User: The target is the bacterial transcriptional regulator MraZ: MFGGTYHHNLDAKGRLNIPAQLRKMISAQANNQLWITRGLKDGCLFVYPNDNWLRKMEELNALPRTEENRNAIRIFSAESFPVEIDSQGRIIVPAQFQKQANLSKEVVIAGVMDKIELWNPSAYEKFLGDNSDNYQELVKQL

The starting binder is a nanobody: EVQLVESGGGVVQPGGSLRLSCVASRIPVSELFLAWYRQTPGNQRDWLATITPTGITMYADSVKGRFTVSRDNAKNTVYLQMNSLRPEDTALYYCRDFIDNYWGQGTLVTVSS

Co-folded model of the target and the binder:
């Protein structure tokens, strides 16, 4: 399970350091292989270790076989791109994903249960602000 | 909906090689997100390798360096080339398309002296 919020910069080659705190939570069964795919509509990328990605695919294939679900699964699958963690703990974020998530320098790196999310900092700040009341309602029930 | 048929299984000695075929129909193999799995009796199917629609391949550590996935679009076929086979590679081998969640019927590989 991933957790915590971290900040790192993309370098000129599009490399992004994955925080050591998150890297140590990646199972050996992932074989240092991750999948990057589109995240929430306006702001992030999802990064799944390979074993978590395979489990997510099983969950998605268990959904009702509607046309909408099949089309969404096709898009998720076709737009998932594999990346490898290098010996220095970095991944290369493909240029198309950098553009989609408006990543240029600072990247917010968030551990979110079975995946890592990559955010533009301004988009992340807006996301937190837009959902602050929802979070406070949840906390009252904890 | 895709249809997948595996073939090429058989009996081989340790250290030998086999090539499995997964012939697709109704959908071009270049549009499939296809994986190879294997299963021993009483166990879950184990993921071995994937080939994406764009031709990127990934392998489980247990087979990396020994197995290779390739694709022939003209024959609408994905291959699993298995080299340096070991007795523990004995299993029923399946191909699977993630998009339609279709599994072939499997082909048996036996590695024994």
């Amino acid at each position: 399970m991933f957790g915590g919020t971290y900040h790192h910069n993309l370098d000129a080659k599009g490399r992004l350091n994955i925080p050591a705190q998150l890297r140590k939570m990646i199972s050996a069964q992932a074989n240092n292989q991750l999948w990057i795919t589109r995240g929430l509509k306006d702001g992030c990328l999802f990064v799944y270790p390979n074993d978590n990605w395979l489990r997510k695919m099983e969950e998605l294939n268990a959904l009702p076989r509607t046309e909408e679900n099949r089309n969404a699964i096709r898009i998720f699958s076709a737009e998932s791109f594999p990346v490898e963690i290098d010996s220095q703990g970095r991944i290369i974020v493909p240029a198309q994903f950098q553009k989609q998530a408006n990543l240029s320098k600072e990247v917010v790196i968030a551990g979110v249960m079975d995946k890592i999310e990559l955010w533009n900092p301004s988009a992340y700040e807006k996301f937190l602000g837009d959902n602050s009341d929802n979070y406070q309602e949840l906390v009252k029930q904890l | 909906e895709v249809q997948l048929v595996e073939s090429g299984g058989g009996v081989v000695q340790p250290g030998g090689s086999l090539r499995l075929s997964c012939v697709a129909s109704r959908i071009p193999v270049s549009e499939l997100f296809l994986a190879w799995y294997r299963q021993t009796p009483g166990n879950q199917r184990d993921w071995l390798a994937t080939i994406t629609p764009t031709g990127i391949t990934m392998y489980a550590d247990s087979v990396k360096g020994r197995f290779t996935v390739s694709r022939d679009n003209a024959k609408n076929t994905v291959y699993l080339q298995m080299n340096s086979l070991r007795p523990e590679d004995t299993a029923l081998y399946y191909c699977r398309d993630f998009i339609d969640n279709y599994w072939g019927q499997g082909t048996l590989v036996t590695v024994s002296s």

How does it sit on the target?

Reply: Every structure and effect described here comes from a computed prediction of the interface, not a measurement. Numbering runs sequentially along each chain, with no antibody scheme.

The binder's F33, in CDR1, rests against target W35, W53 and S77. In CDR2, T52, I56 and M58 cover a patch including target W35, F81 and P82. CDR3 meets the target's helices, where binder F98 lies on L54 and M57, flanked by salt bridges from binder R96 to E58 and binder D100 to R70. The framework's W47 and D61 touch target L54 and N31, respectively.

User: Will T to Q at position 54 let the binder engage the target more strongly?

Reply: Yes, it is predicted to bind more strongly. This CDR2 threonine has no steady contact, whereas glutamine lies against target F81, probably thanks to its longer reach. This candidate becomes the parent, the best design so far, on which further substitutions are made.

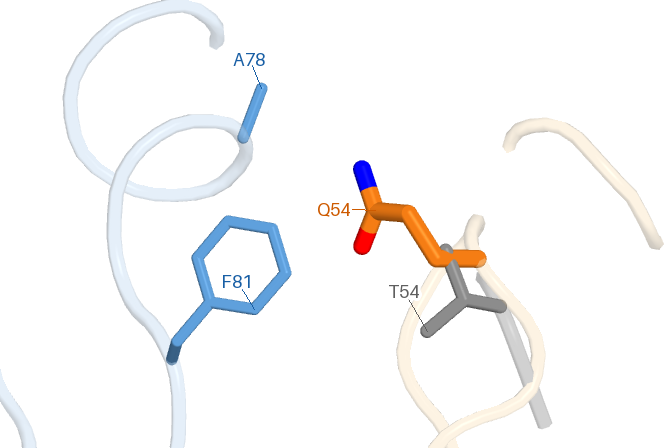
T to Q at binder position 54 near target A78 and F81, with the old side chain gray, the new one orange and target residues blue. Only one of the repeated predictions is pictured each time, with dashes for its possible hydrogen bonds; the text follows the consensus of the predictions, so the two can differ.

User: Imagine the parent with only I to E at position 99. How does its affinity compare?

Reply: Its predicted affinity is far lower. In CDR3, I99 leans on target R74 and makes a backbone hydrogen bond to R65. Glutamate might seem a natural partner for arginines, but no reliable pose emerges. The charge may be poorly tolerated where the side chain lies against the target. I99 stays.

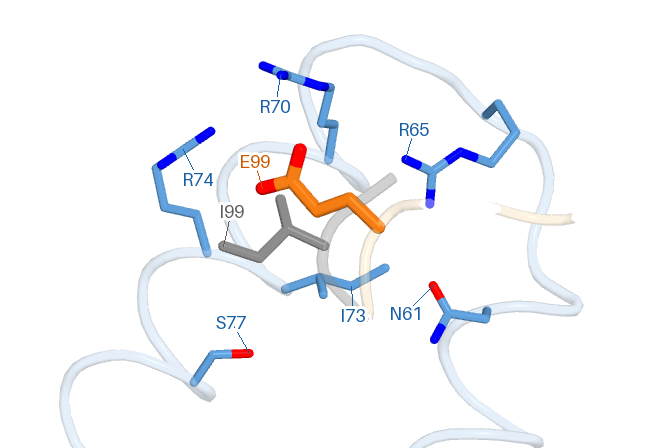
I to E at binder position 99, laid onto the parent's pose, with target N61, R65, R70, I73, R74 and S77.

User: I'm worried N to Y at position 101 might wreck binding. Should I be?

Reply: Yes, binding is predicted to worsen, so the parent stands. The CDR3 asparagine sits against target N61, and with tyrosine the binder's placement becomes uncertain. The ring may be too bulky here.

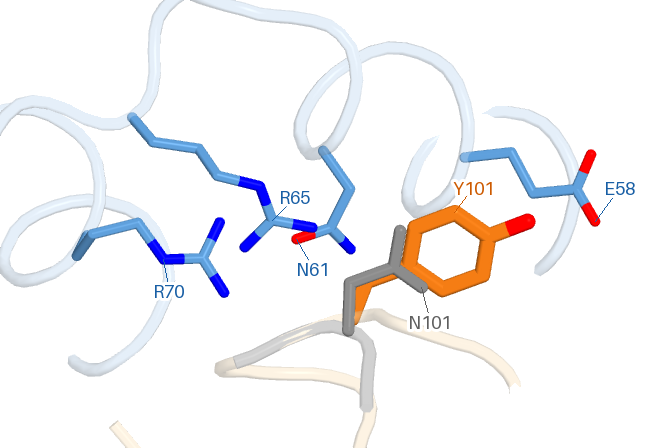
N to Y at binder position 101, with target E58, N61, R65 and R70.

User: Would R to N at position 96 be a step backward?

Reply: Yes, a large one in the predictions, and it is dropped. R96, at the base of CDR3, forms a salt bridge with target E58. Asparagine is shorter and neutral, so it cannot supply that pairing, and the model finds no convincing pose.

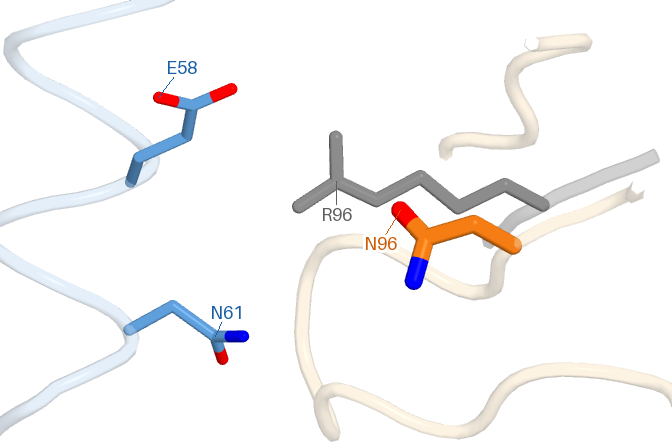
R to N at binder position 96, with target E58 and N61.

User: Does N to T at position 101 strengthen the binder's hold?

Reply: No, the modelled hold is weaker. Asparagine rests on target N61, while threonine only grazes N61 and R65. A new backbone hydrogen bond between binder D61 and target N31 does not make up the difference. With both a ring and a small branched side chain faring worse, asparagine's shape seems to suit the spot, and it stays.

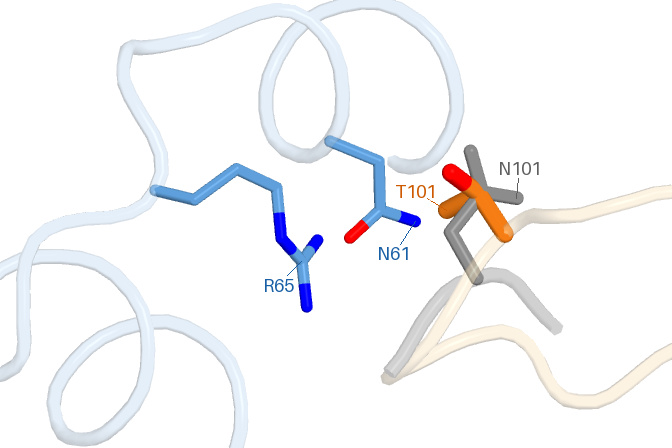
N to T at binder position 101, with target N61 and R65.

User: Suppose the only difference from the parent is F to Q at position 98. What happens to affinity?

Reply: It is expected to fall sharply. This CDR3 ring nestles against target W53, L54 and M57, and its backbone hydrogen bonds to N61. Glutamine yields no dependable pose, probably because a polar amide is poor cover for that hydrophobic surface. F98 is retained.

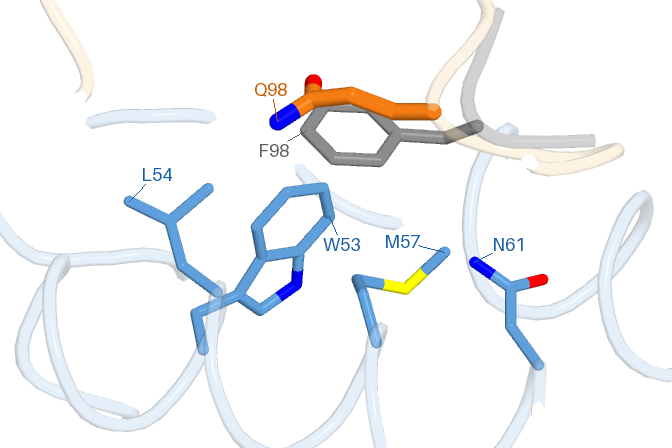
F to Q at binder position 98, with target W53, L54, M57 and N61.

User: Should I worry that R to T at position 96 will spoil binding?

Reply: Yes, predicted binding is much worse, and R96 stays. Threonine, like asparagine, cannot form the salt bridge to target E58 and leaves the pose unresolved. Together they suggest that this position needs length, positive charge or both.

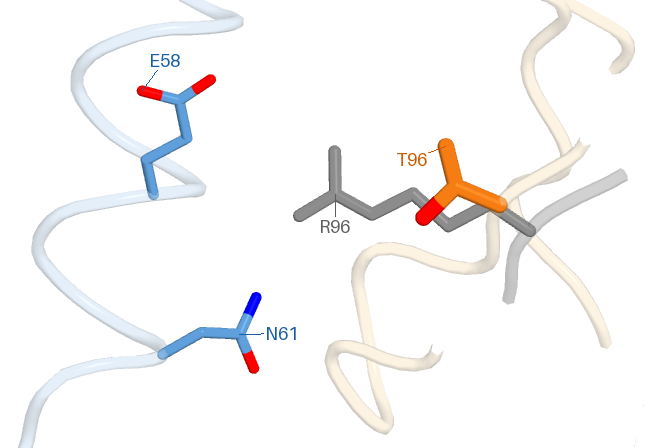
R to T at binder position 96, with target E58 and N61.

User: Is T to Y at position 52 a setback?

Reply: Yes, computed binding worsens greatly. The small CDR2 threonine sits against target W35, and with tyrosine there is no trustworthy pose. A large ring probably crowds an already close fit. The parent is unchanged.

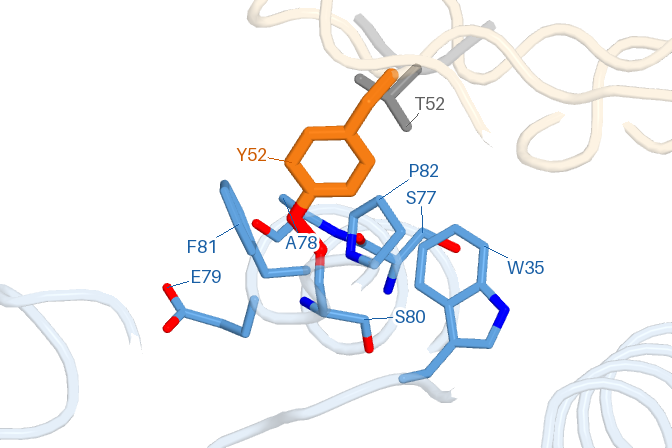
T to Y at binder position 52, with target W35, S77, A78, E79, S80, F81 and P82.

User: Will F to M at position 33 make the binder engage more strongly?

Reply: Yes, stronger binding is predicted, and this candidate is the new parent. Methionine keeps phenylalanine's contacts with target W35 and W53 but loses S77. Binder D100 gains a salt bridge to target R74. Meanwhile, binder Y59 and F98 lose backbone hydrogen bonds to target Q33 and N61, and binder K64 loses a salt bridge to target E84. These mixed changes don't explain the gain, though a flexible chain may fit the tryptophans better than a rigid ring.

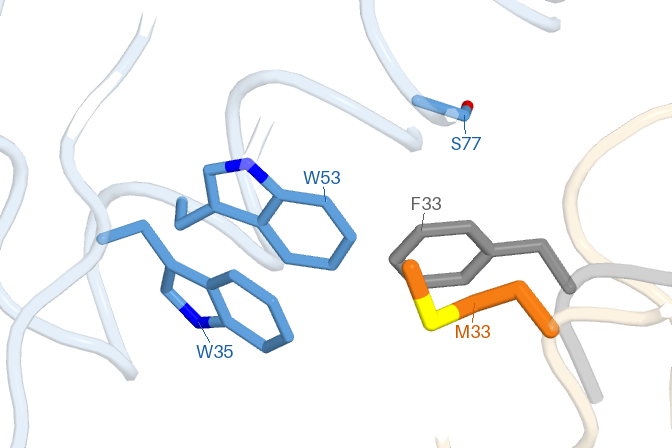
F to M at binder position 33, with target W35, W53 and S77.

User: Picture this new parent with I to E at position 99. How does affinity compare?

Reply: It is again predicted to be far lower. Isoleucine's contact with target R74 gives way to an uncertain pose, so I99 remains. The same result in two parents suggests that a nearby arginine is not enough to make an acid welcome.

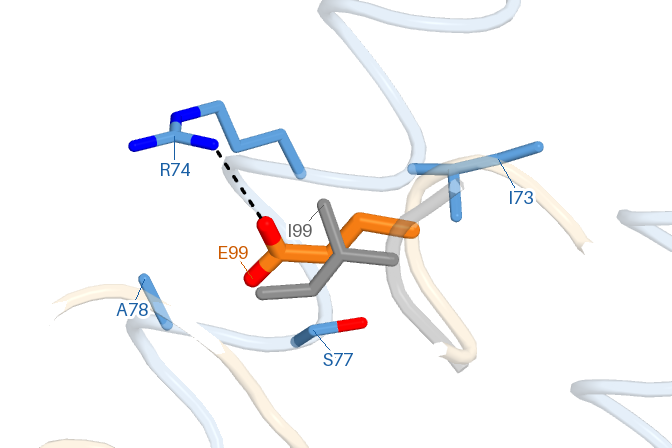
I to E at binder position 99, with target I73, R74, S77 and A78.

User: Could M to R at position 58 damage binding?

Reply: Yes, the prediction is for weaker binding. This CDR2 methionine touches target Q33, W35 and N50. Arginine keeps the first two, trades N50 for P82, and hydrogen bonds to the backbone of target L34 and V83. Those bonds may not repay the cost of pulling a charged group out of water. M58 is kept.

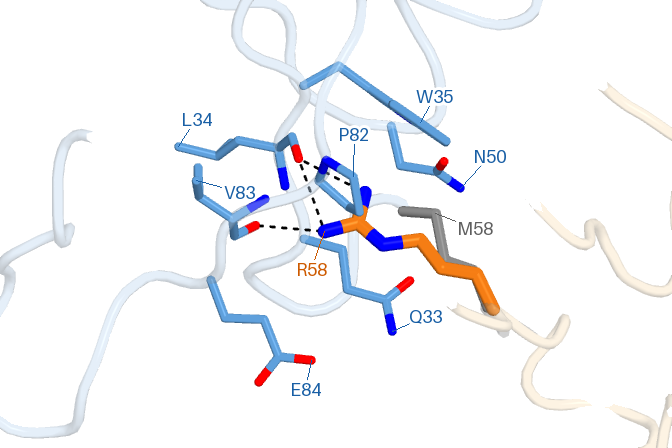
M to R at binder position 58, with target Q33, L34, W35, N50, P82, V83 and E84.

User: Would D to P at position 100 set the binder back?

Reply: Yes, by a long way in the model, so D100 stays. The CDR3 aspartate forms salt bridges with target R70 and R74, while proline merely brushes R74. Binder F98 also loses contact with target W53, although binder Q54, K64 and F98 gain polar contacts with target A78, E84 and N61, respectively. The lost charge is a likely cause, but proline may also distort the loop.

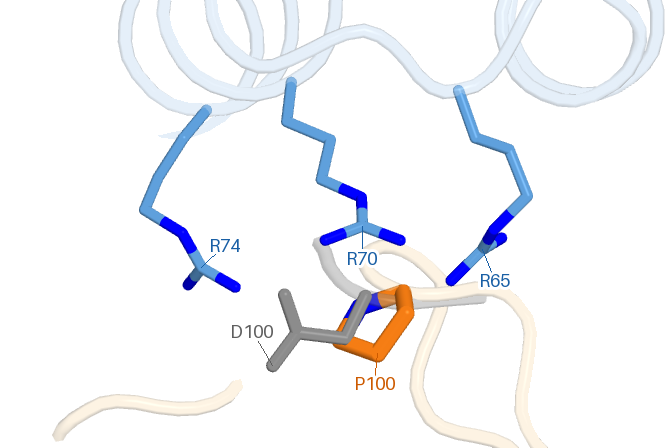
D to P at binder position 100, with target R65, R70 and R74.

User: Does M to W at position 33 tighten binding?

Reply: No, predicted binding is much weaker, and M33 remains. Methionine fits against target W35 and W53, whereas tryptophan gives no credible pose. Methionine leads, phenylalanine follows and tryptophan trails, which suggests limited room.

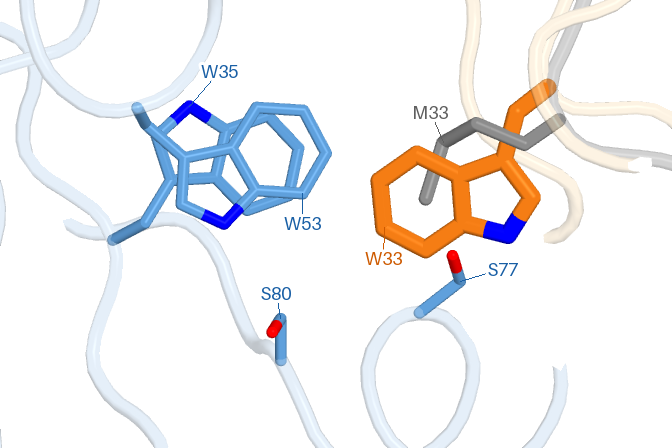
M to W at binder position 33, with target W35, W53, S77 and S80.

User: Imagine the parent with just I to T at position 99. Where does its affinity land?

Reply: Predicted affinity is roughly unchanged, and the parent keeps I99. Both side chains rest on target R74. Threonine is branched and neutral like isoleucine, so the position seems to accept some polarity, though not glutamate's charge or length.

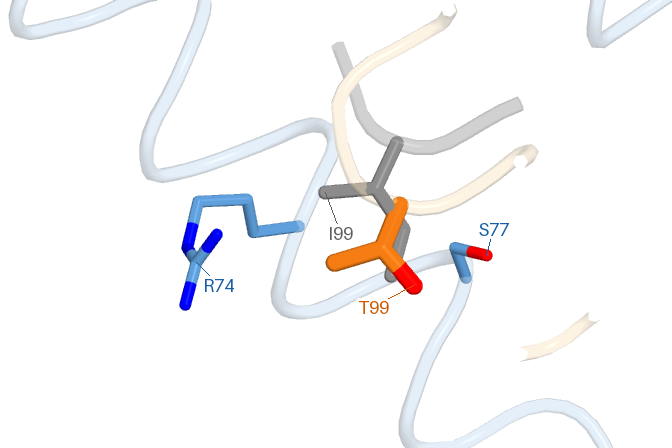
I to T at binder position 99, with target R74 and S77.

User: I'm uneasy about P to L at position 53. Might it ruin binding?

Reply: No, it is predicted to enhance it, and this candidate becomes the parent. The CDR2 proline makes no lasting contact, but leucine reaches target S77 and A78, plausibly filling a gap. Binder M33 regains target S77, Q54 hydrogen bonds to the backbone of target A78, and E31 gains a backbone hydrogen bond to target R74. Binder D100 gives up its salt bridge to R74.

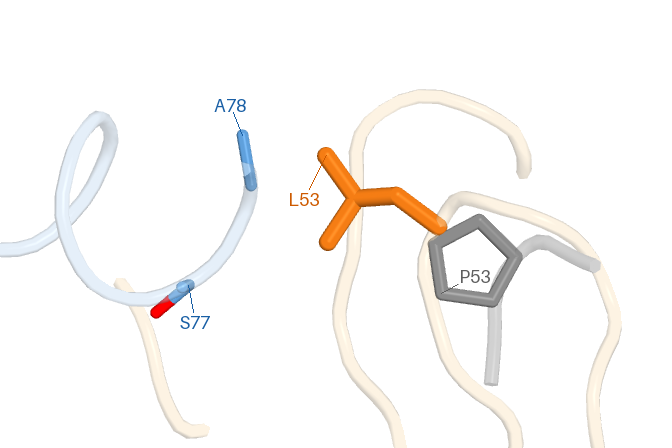
P to L at binder position 53, with target S77 and A78.

User: Would I to E at position 56 be a step backward?

Reply: No, it is a predicted step forward, and it is kept. Glutamate lies on target F81 and P82 just as isoleucine does, perhaps using its carbon chain while the charge stays in water. Binder W47 gains contact with target N50, and binder Y59 and D61 gain hydrogen bonds to target Q33 and N31. Binder T52 and F98 lose target P82 and L54. The local contacts alone don't account for the improvement.

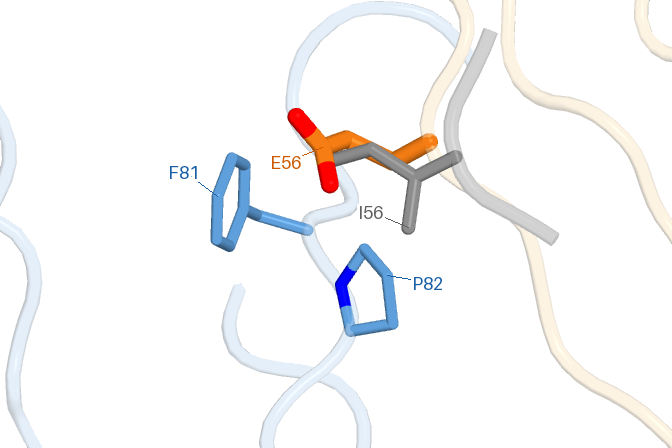
I to E at binder position 56, with target F81 and P82.

User: Which design is best overall?

Reply: That last candidate, which has a confidently modelled interface and far better predicted binding than the start. It carries F to M at position 33, P to L at position 53, T to Q at position 54 and I to E at position 56: EVQLVESGGGVVQPGGSLRLSCVASRIPVSELMLAWYRQTPGNQRDWLATITLQGETMYADSVKGRFTVSRDNAKNTVYLQMNSLRPEDTALYYCRDFIDNYWGQGTLVTVSS

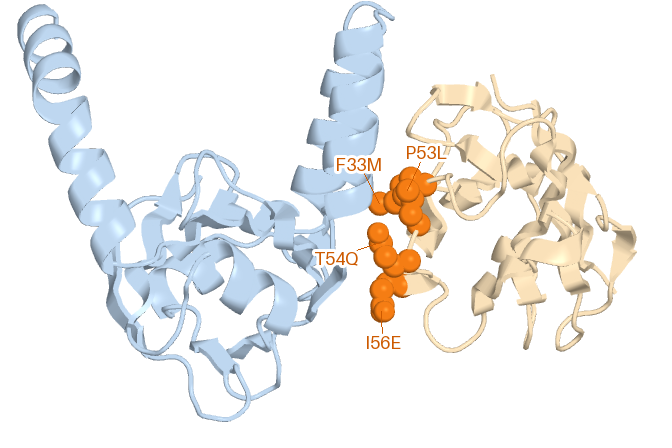
The whole final complex, with the target pale blue, the binder pale orange and the side chains that differ from the start as orange spheres.

User: What does this target want from a binder?

Reply: The predictions favor a CDR3 with an aromatic ring between two charges: F98 on target W53 and M57, R96 paired with target E58, and D100 with target R70. Binder position 99 suits a neutral, branched side chain, and 101 prefers asparagine.

Around target W35, they favor flexible, uncharged methionines at binder positions 33 and 58 and a small residue at 52. CDR2 benefits from leucine at 53 and glutamine at 54, reaching target S77 and A78, and from glutamate at 56, over target F81 and P82.

They disfavor large rings at binder positions 33, 52 and 101, glutamate at 99, arginine at 58, threonine at 101, a polar amide at 98, short neutral residues at 96 and proline at 100.